The target is a ferrous iron transporter FeoA-like domain-containing protein from Clostridia.

Target sequence: MSHVFSLAKLKIGQIGEIVELKENGKTTIMSEKLGIAKGMSVIVLQQAVDWLVQIGSSQITLSKEMLNNIQVKEANI

Starting nanobody, numbered sequentially along the chain: QVQLQESGGGLVQAGGSLRLSCAASGSTFNIFFEGWYRQAPGKLRELVAAIFNNGLIYYADSVKGRFTISRDNAKNTVYLQMNSLKAEDTAVYYCNAVDIPNDRLKRYWGQGTQVTVSS

Predicted starting complex, target first:
Amino acid sequence: MSHVFSLAKLKIGQIGEIVELKENGKTTIMSEKLGIAKGMSVIVLQQAVDWLVQIGSSQITLSKEMLNNIQVKEANI
Amino acid sequence: QVQLQESGGGLVQAGGSLRLSCAASGSTFNIFFEGWYRQAPGKLRELVAAIFNNGLIYYADSVKGRFTISRDNAKNTVYLQMNSLKAEDTAVYYCNAVDIPNDRLKRYWGQGTQVTVSS
Repeated sequence: MSHVFSLAKLKIGQIGEIVELKENGKTTIMSEKLGIAKGMSVIVLQQAVDWLVQIGSSQITLSKEMLNNIQVKEANI
Repeated sequence: QVQLQESGGGLVQAGGSLRLSCAASGSTFNIFFEGWYRQAPGKLRELVAAIFNNGLIYYADSVKGRFTISRDNAKNTVYLQMNSLKAEDTAVYYCNAVDIPNDRLKRYWGQGTQVTVSS
């Protein structure tokens, strides 16, 4: 059974799969510009003030607000 | 298919050192993350050290200053140098690699190697 949680709770080395982007007009537009979509894999590289994450083939810096707007489930380990 | 094979585990006295190796073989892919996890009896598996393709390195707080992860690209092998070993380092150590085909991460595990630290 898959447990869904905020990307902000993903640990370094844990792989997540994006299952939902919280509805927000700005979030939807930003995710399209950043190339973030449901079904993509994500892993956290660095947990600084802003987090560095690998989403698909891209490394992206995300604010805490964006992390909380991205819902993930733990992917195959 | 990628196969990971650990070696270098064994029995060692507290204060001693071991060097674990993880050799990768099989299909060519773009490894993005390589790491070492450990699991002691009755405990959850924990990430000990990792090296990313952008050069970032992670260490768990419990091993910082004692363990060093490194990679030999020519041999397609990742090493974990473990110094100043303690009884609490006793665990099965698993190497792990993550590939990134087509925007989806794929994770591979080794079979594990036992490290036992006697006090």

All structures and binding outcomes described here are computed rather than measured.

The p.Phe32Ile mutant shows better predicted binding than the starting design and becomes the reference, on which further replacements are made. In CDR1, Phe32 lies against target Ile43, Leu45 and Gln54, whereas Ile32 keeps only Gln54. A smaller hydrophobic side chain may fit these strands more easily, but the contacts alone do not explain the gain.

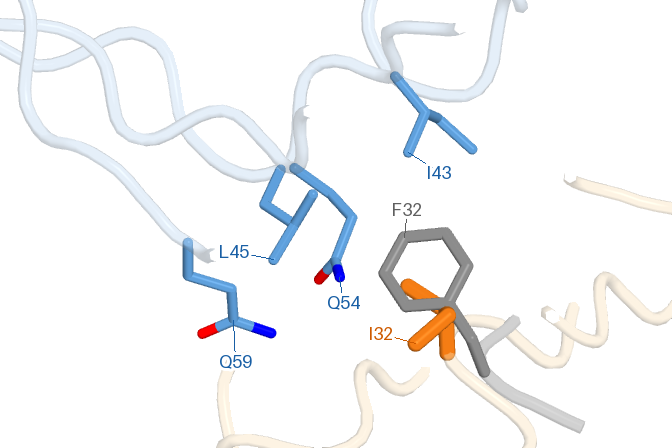
The p.Phe32Ile site, with the old side chain in gray, the new one in orange, and target Ile43, Leu45, Gln54 and Gln59 in blue. In every panel, a dashed line is a polar contact in that particular model; some don't hold up in repeat predictions, and the text doesn't count them.

The binder bearing p.Ile100Arg and p.Arg107Met is predicted to engage the target far less tightly than the reference does, and is discarded. In the reference CDR3, Ile100 touches target Gly56, while Arg107 hydrogen-bonds to the target Gly13 backbone and rests on Ile15. The mutant cannot be placed reliably. Methionine cannot donate that hydrogen bond, although either replacement could be responsible.

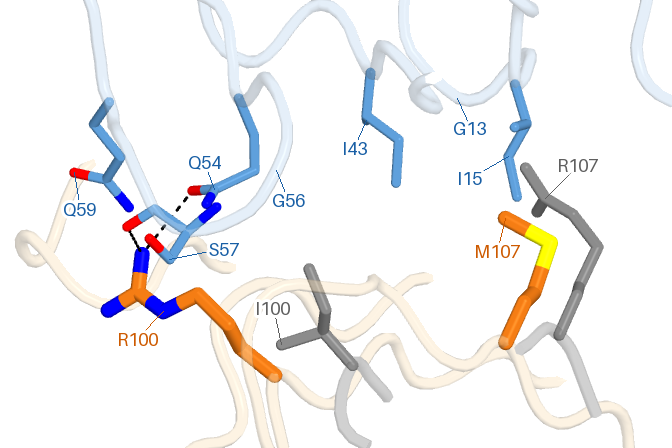
Replacements p.Ile100Arg and p.Arg107Met, with target residues including Gly13, Ile15 and Gly56.

Relative to the reference, p.Glu34Asn with p.Ile100Val seems to favor complex formation in the model, and both are carried forward. CDR1 position 34 loses a negative charge but has no persistent target contact in either form. Position 100 shifts from target Gly56 to Ser57. Binder Trp109 gains a hydrogen bond to the target Ile77 backbone, while Asp103 loses its bond to Ser57. The two contributions cannot be separated.

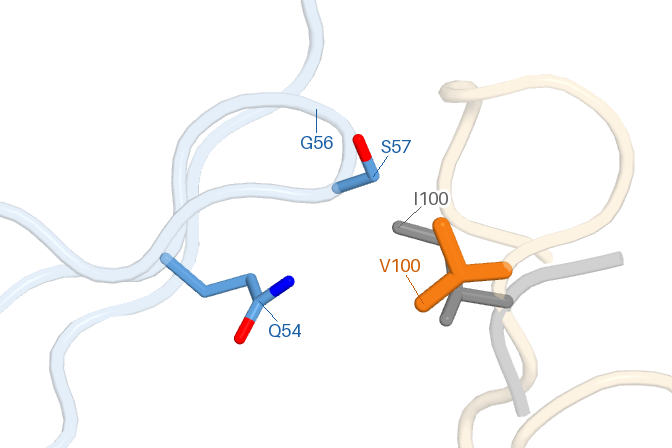
Replacement p.Ile100Val beside target Gln54, Gly56 and Ser57.

The CDR2 mutant carrying p.Asn54Leu and p.Leu56Tyr shows poorer predicted binding and is not retained. Leu54 touches target Gln59 but cannot hydrogen-bond to it as Asn54 does. Tyr56 keeps target Gln46 and trades Leu45 for Leu52. The binder also regains the Asp103 bond and loses that of Trp109. Giving up a polar partner for Gln59, or hydrophobic cover for Leu45, may account for the decline.

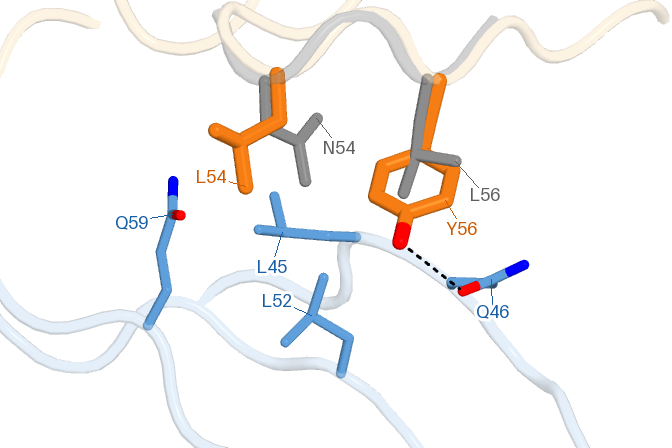
Replacements p.Asn54Leu and p.Leu56Tyr with target Leu45, Gln46, Leu52 and Gln59.

The binder bearing p.Leu56Ile is expected to engage the target about as tightly as the reference does, so Leu56 stays. Both isomers lie against target Leu45 and Gln46, which probably makes the exchange tolerable in this background. Binder Asp103 recovers its bond to target Ser57 without evident benefit.

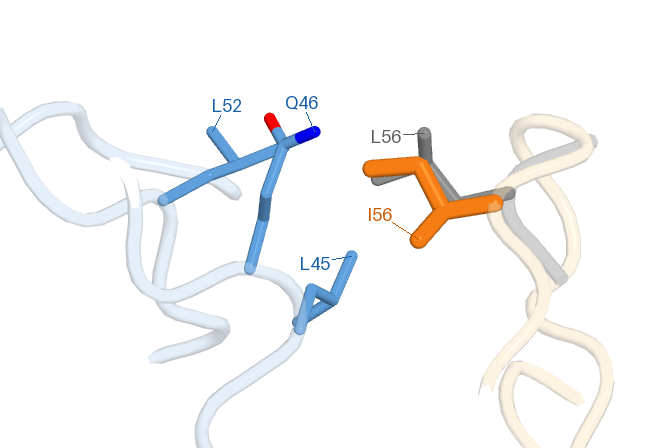
Replacement p.Leu56Ile with target Leu45, Gln46 and Leu52.

Relative to the reference, p.Asn54Arg with p.Val100Asp is predicted to disfavor complex formation, and neither is kept. Arg54 meets target Gln59 without the hydrogen bond of Asn54. Asp100 only grazes target Gln54 and Gly56, whereas Val100 sits against Ser57. Binder Asn53 also loses its bond to Gln59, and Leu105 leaves target Val42. Both weaker polar pairing and looser CDR3 packing are plausible causes.

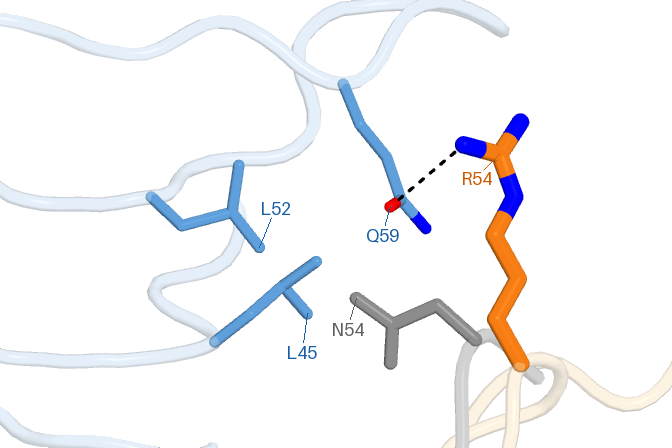
Replacement p.Asn54Arg with target Leu45, Leu52 and Gln59.

The mutant carrying p.Phe52His and p.Val98Arg shows far poorer predicted binding and is dropped. In the reference, CDR2 Phe52 covers target Ile12 and Leu45, and CDR3 Val98 meets target Ile15. No dependable binding geometry emerges for the mutant. These aliphatic surfaces presumably offer little compensation for burying polar or charged groups.

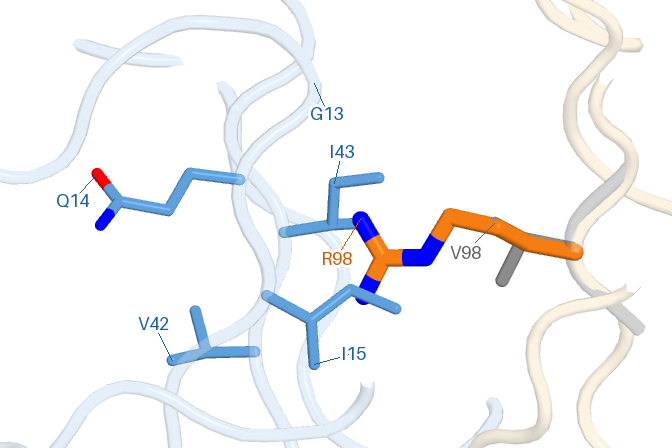
Replacement p.Val98Arg, superimposed on the reference pose, with target Gly13, Gln14, Ile15, Val42 and Ile43.

The binder bearing p.Pro101Ile is predicted to engage the target more tightly than the reference does, and takes its place. Neither residue at this CDR3 position makes lasting target contact, but nearby Asp103 regains its hydrogen bond to target Ser57. That bond also returns in mutants that do not improve, so the gain may instead reflect release of proline's backbone constraint.

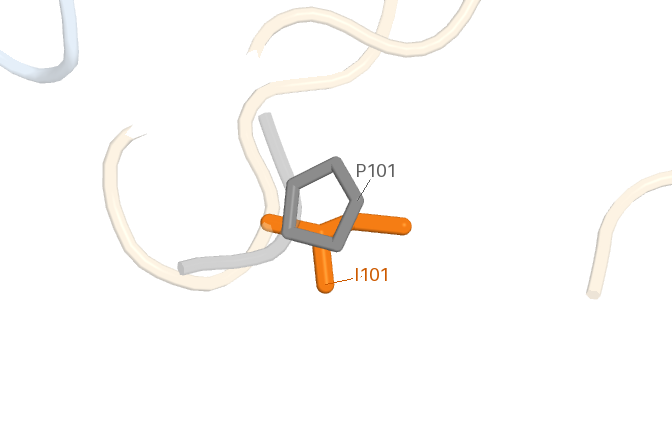
Replacement p.Pro101Ile, with no target residue near enough to be drawn.

Relative to this reference, p.Asn53Ser with p.Arg107Ala seems to disfavor the modelled complex, and the pair is set aside. In CDR2, the shorter Ser53 scarcely reaches target Gln59, to which Asn53 hydrogen-bonds. Arg107 bonds to the backbone at target Gly13 and Asn76 and lies along Ile15 and Ile77, whereas Ala107 merely brushes Ile15. Binder Phe52, Leu56 and Trp109 also lose their respective interactions with target Val44, Leu45 and Ile77.

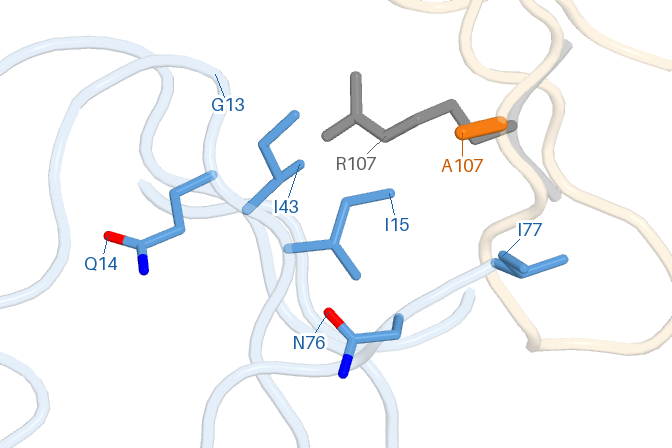
Replacement p.Arg107Ala in the double mutant, with target residues including Gly13, Ile15, Asn76 and Ile77.

The single p.Arg107Ala mutant shows poorer predicted binding, and Arg107 stays. Alanine forfeits the hydrogen bonds and only skims target Ile15 and Ile77. Farther away, binder Phe52 leaves target Ile12 and Val44, and Leu56 leaves target Leu45. With a long aliphatic stem and a tip that donates hydrogen bonds, arginine appears to help seat the whole binder.

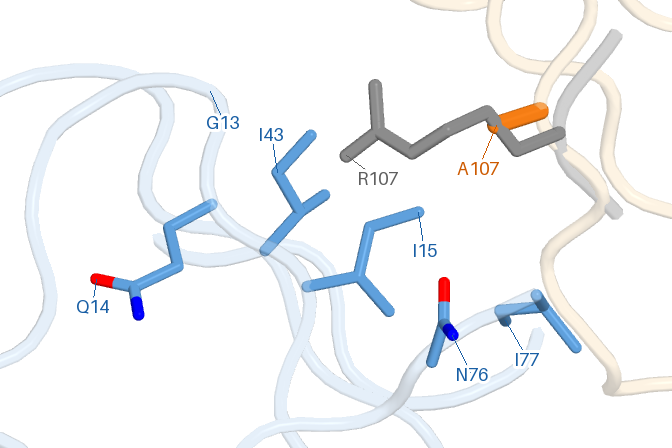
Replacement p.Arg107Ala alone, with target residues including Gly13, Ile15, Asn76 and Ile77.

The binder bearing p.Val98Met and p.Arg104Tyr is computed to engage the target more tightly and becomes the reference. Met98 keeps target Ile15 and extends to Ile43, while position 104 makes only glancing contact with target Gly39 and Ser41 before and after. Binder Asp103 exchanges its Ser57 bond for contact with target Met40 and a main-chain hydrogen bond with Ser41. Binder Ile32 takes over from Phe33 on target Ile43, and Phe52 leaves Val44. Added hydrophobic reach and backbone pairing may both help, but neither replacement is isolated.

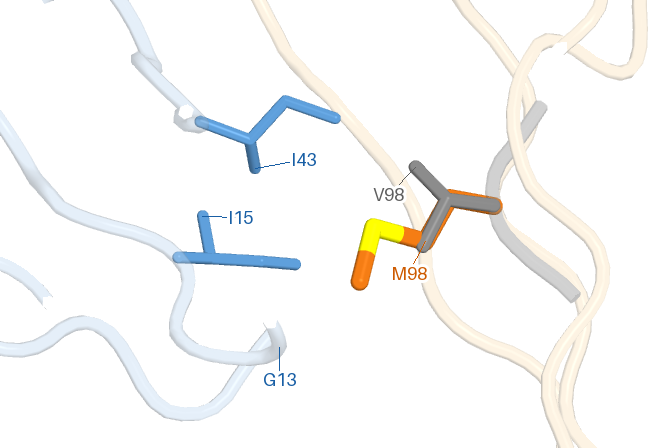
Replacement p.Val98Met with target Gly13, Ile15 and Ile43.

Relative to the reference, p.Lys106Arg seems to leave predicted complex formation essentially unaffected and is not adopted. In CDR3, Lys106 has no stable target partner, and Arg106 only just reaches target Asn76. Binder Leu105 gains target Val42. A charge-conserving exchange at the periphery would be expected to matter little.

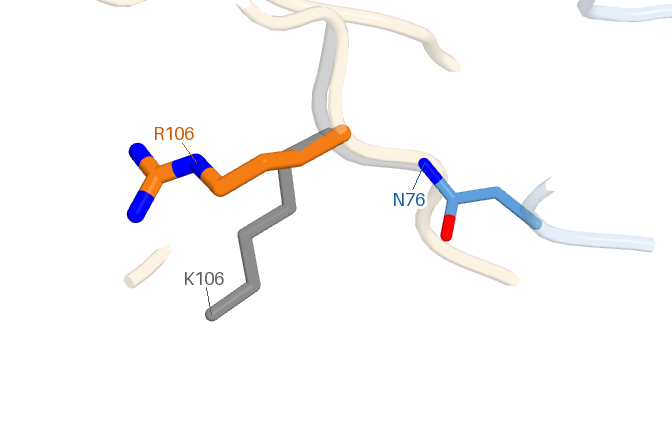
Replacement p.Lys106Arg beside target Asn76.

The mutant carrying p.Leu56Ile and p.Met98Val shows poorer predicted binding, leaving the reference in place. Ile56 keeps target Gln46 but now misses Leu45, and Val98 keeps target Ile15 but misses Ile43. Binder Ile32 also leaves Ile43. New contacts from binder Phe33, Phe52 and Leu105 to target Ile43, Val44 and Val42, respectively, apparently do not compensate. The earlier tolerance of Ile56 may depend on its background.

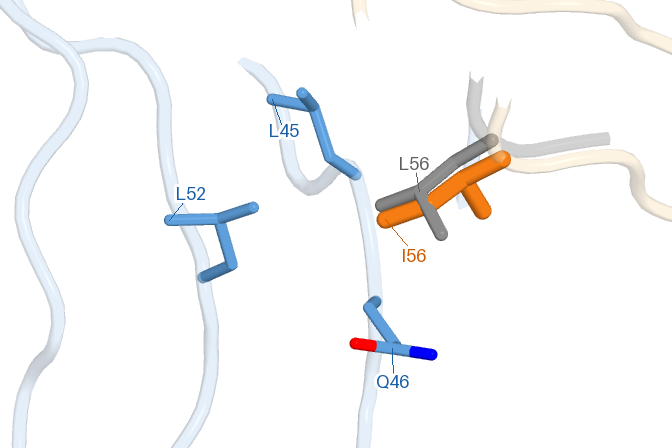
Replacement p.Leu56Ile in the double mutant, with target Leu45, Gln46 and Leu52.

The binder bearing p.Arg107Ala in the current background is predicted to engage the target far less tightly than the reference does, and is rejected. Here Arg107 bonds to the target Gly13 backbone and rests on Ile15. With alanine, the binder's placement is too uncertain to assign contacts, suggesting that the intervening gain has not relieved its dependence on this arginine.

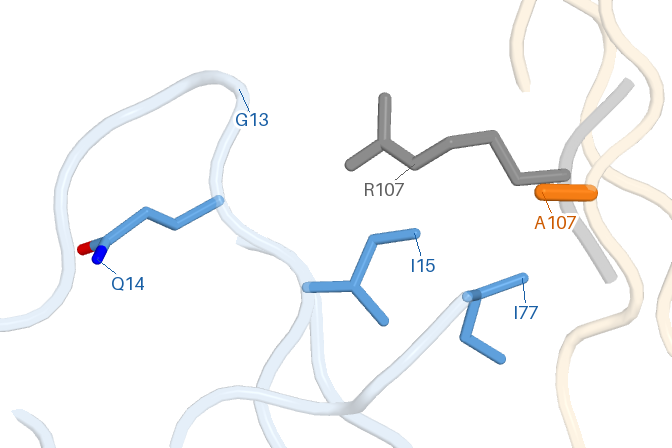
Replacement p.Arg107Ala with target Gly13, Gln14, Ile15 and Ile77.

Relative to the reference, p.Phe52Thr with p.Leu56Ile is predicted to disfavor complex formation strongly, and neither is carried forward. Thr52 retains target Leu45 but lacks the ring's contact with Ile43, and Ile56 again loses Leu45. Binder Ile32 leaves Ile43, and Asp103 returns from target Met40 and Ser41 to Ser57. Although Asn54 bonds to target Gln59 and Met98 reaches target Gly13, thinner hydrophobic cover over the strand may outweigh these additions.

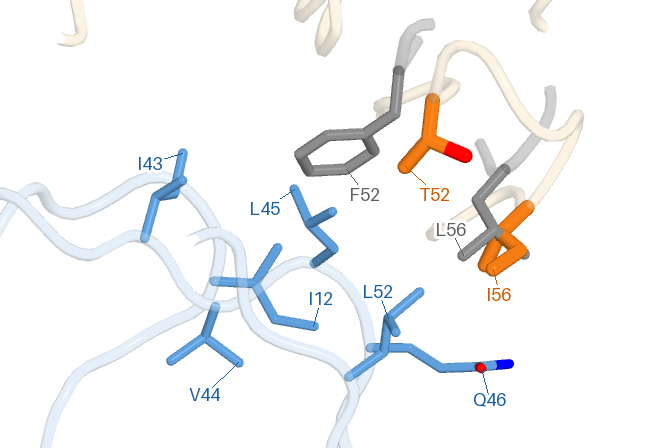
Replacements p.Phe52Thr and p.Leu56Ile, with target residues including Ile43, Leu45 and Gln46.

The mutant carrying p.Phe52Thr and p.Met98Val shows roughly unchanged predicted binding, and the reference stands. Thr52 again keeps only target Leu45, but Val98 now reaches both Ile15 and Ile43. Binder Phe33 gains target Ile43 and Leu45, and Asn54 bonds to Gln59, while binder Ile32, Tyr37 and Asp103 lose their respective interactions with target Ile43, Gly13 and Met40. Phe52 and Met98 are thus dispensable together, perhaps because Phe33 and the retained Leu56 cover the strand.

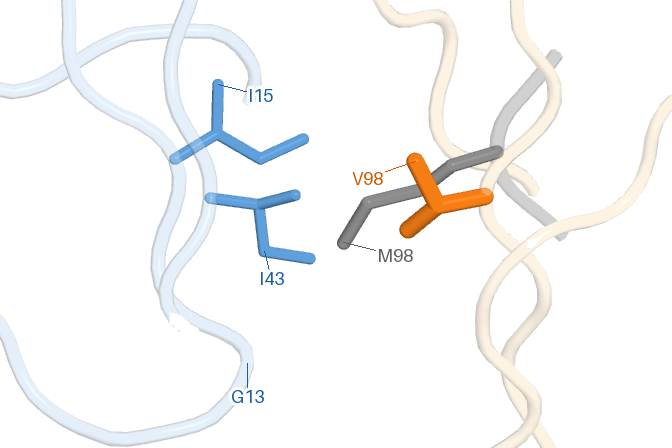
Replacement p.Met98Val with target Gly13, Ile15 and Ile43.

The best design overall combines p.Phe32Ile, p.Glu34Asn, p.Val98Met, p.Ile100Val, p.Pro101Ile and p.Arg104Tyr. Its interface is modelled with confidence, and its predicted binding is far better than that of the starting nanobody.

Final sequence: QVQLQESGGGLVQAGGSLRLSCAASGSTFNIIFNGWYRQAPGKLRELVAAIFNNGLIYYADSVKGRFTISRDNAKNTVYLQMNSLKAEDTAVYYCNAMDVINDYLKRYWGQGTQVTVSS

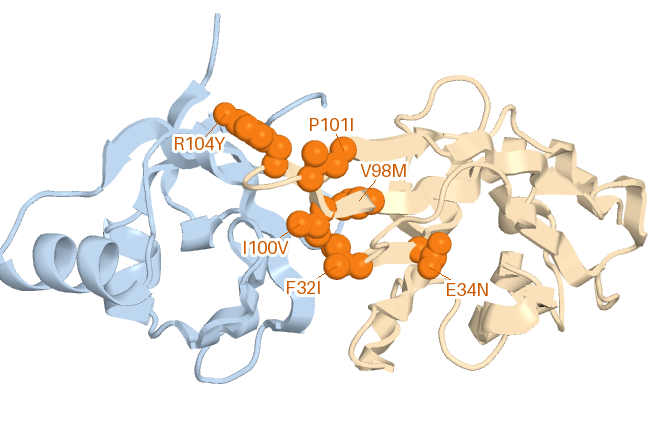
The whole final complex, with the target in pale blue, the binder in pale orange and side chains that differ from the start as orange spheres.

For this target, the predictions favor hydrophobic cover over Ile12, Ile15, Ile43 and Leu45, bordered by hydrogen bonds. The clearest preference is for binder Arg107, which bonds to the target Gly13 backbone while lying on Ile15. Nonpolar side chains at binder positions 32, 52, 56 and 98 supply much of the cover, with Leu56 on target Leu45 the safest choice and some latitude at 52 and 98. Framework Leu47 and Tyr58 on target Ile12, and Tyr37, Phe33 and Leu105 nearby, also take part but remain untested.

The predictions also favor asparagines at binder positions 53 and 54 facing target Gln59, and a CDR3 with valine at 100, isoleucine rather than proline at 101, and its backbone paired with target Ser41. They argue against shortening Arg107 or pulling position 56 off target Leu45 and, on the evidence of paired replacements only, against charged side chains at binder positions 54, 98 and 100.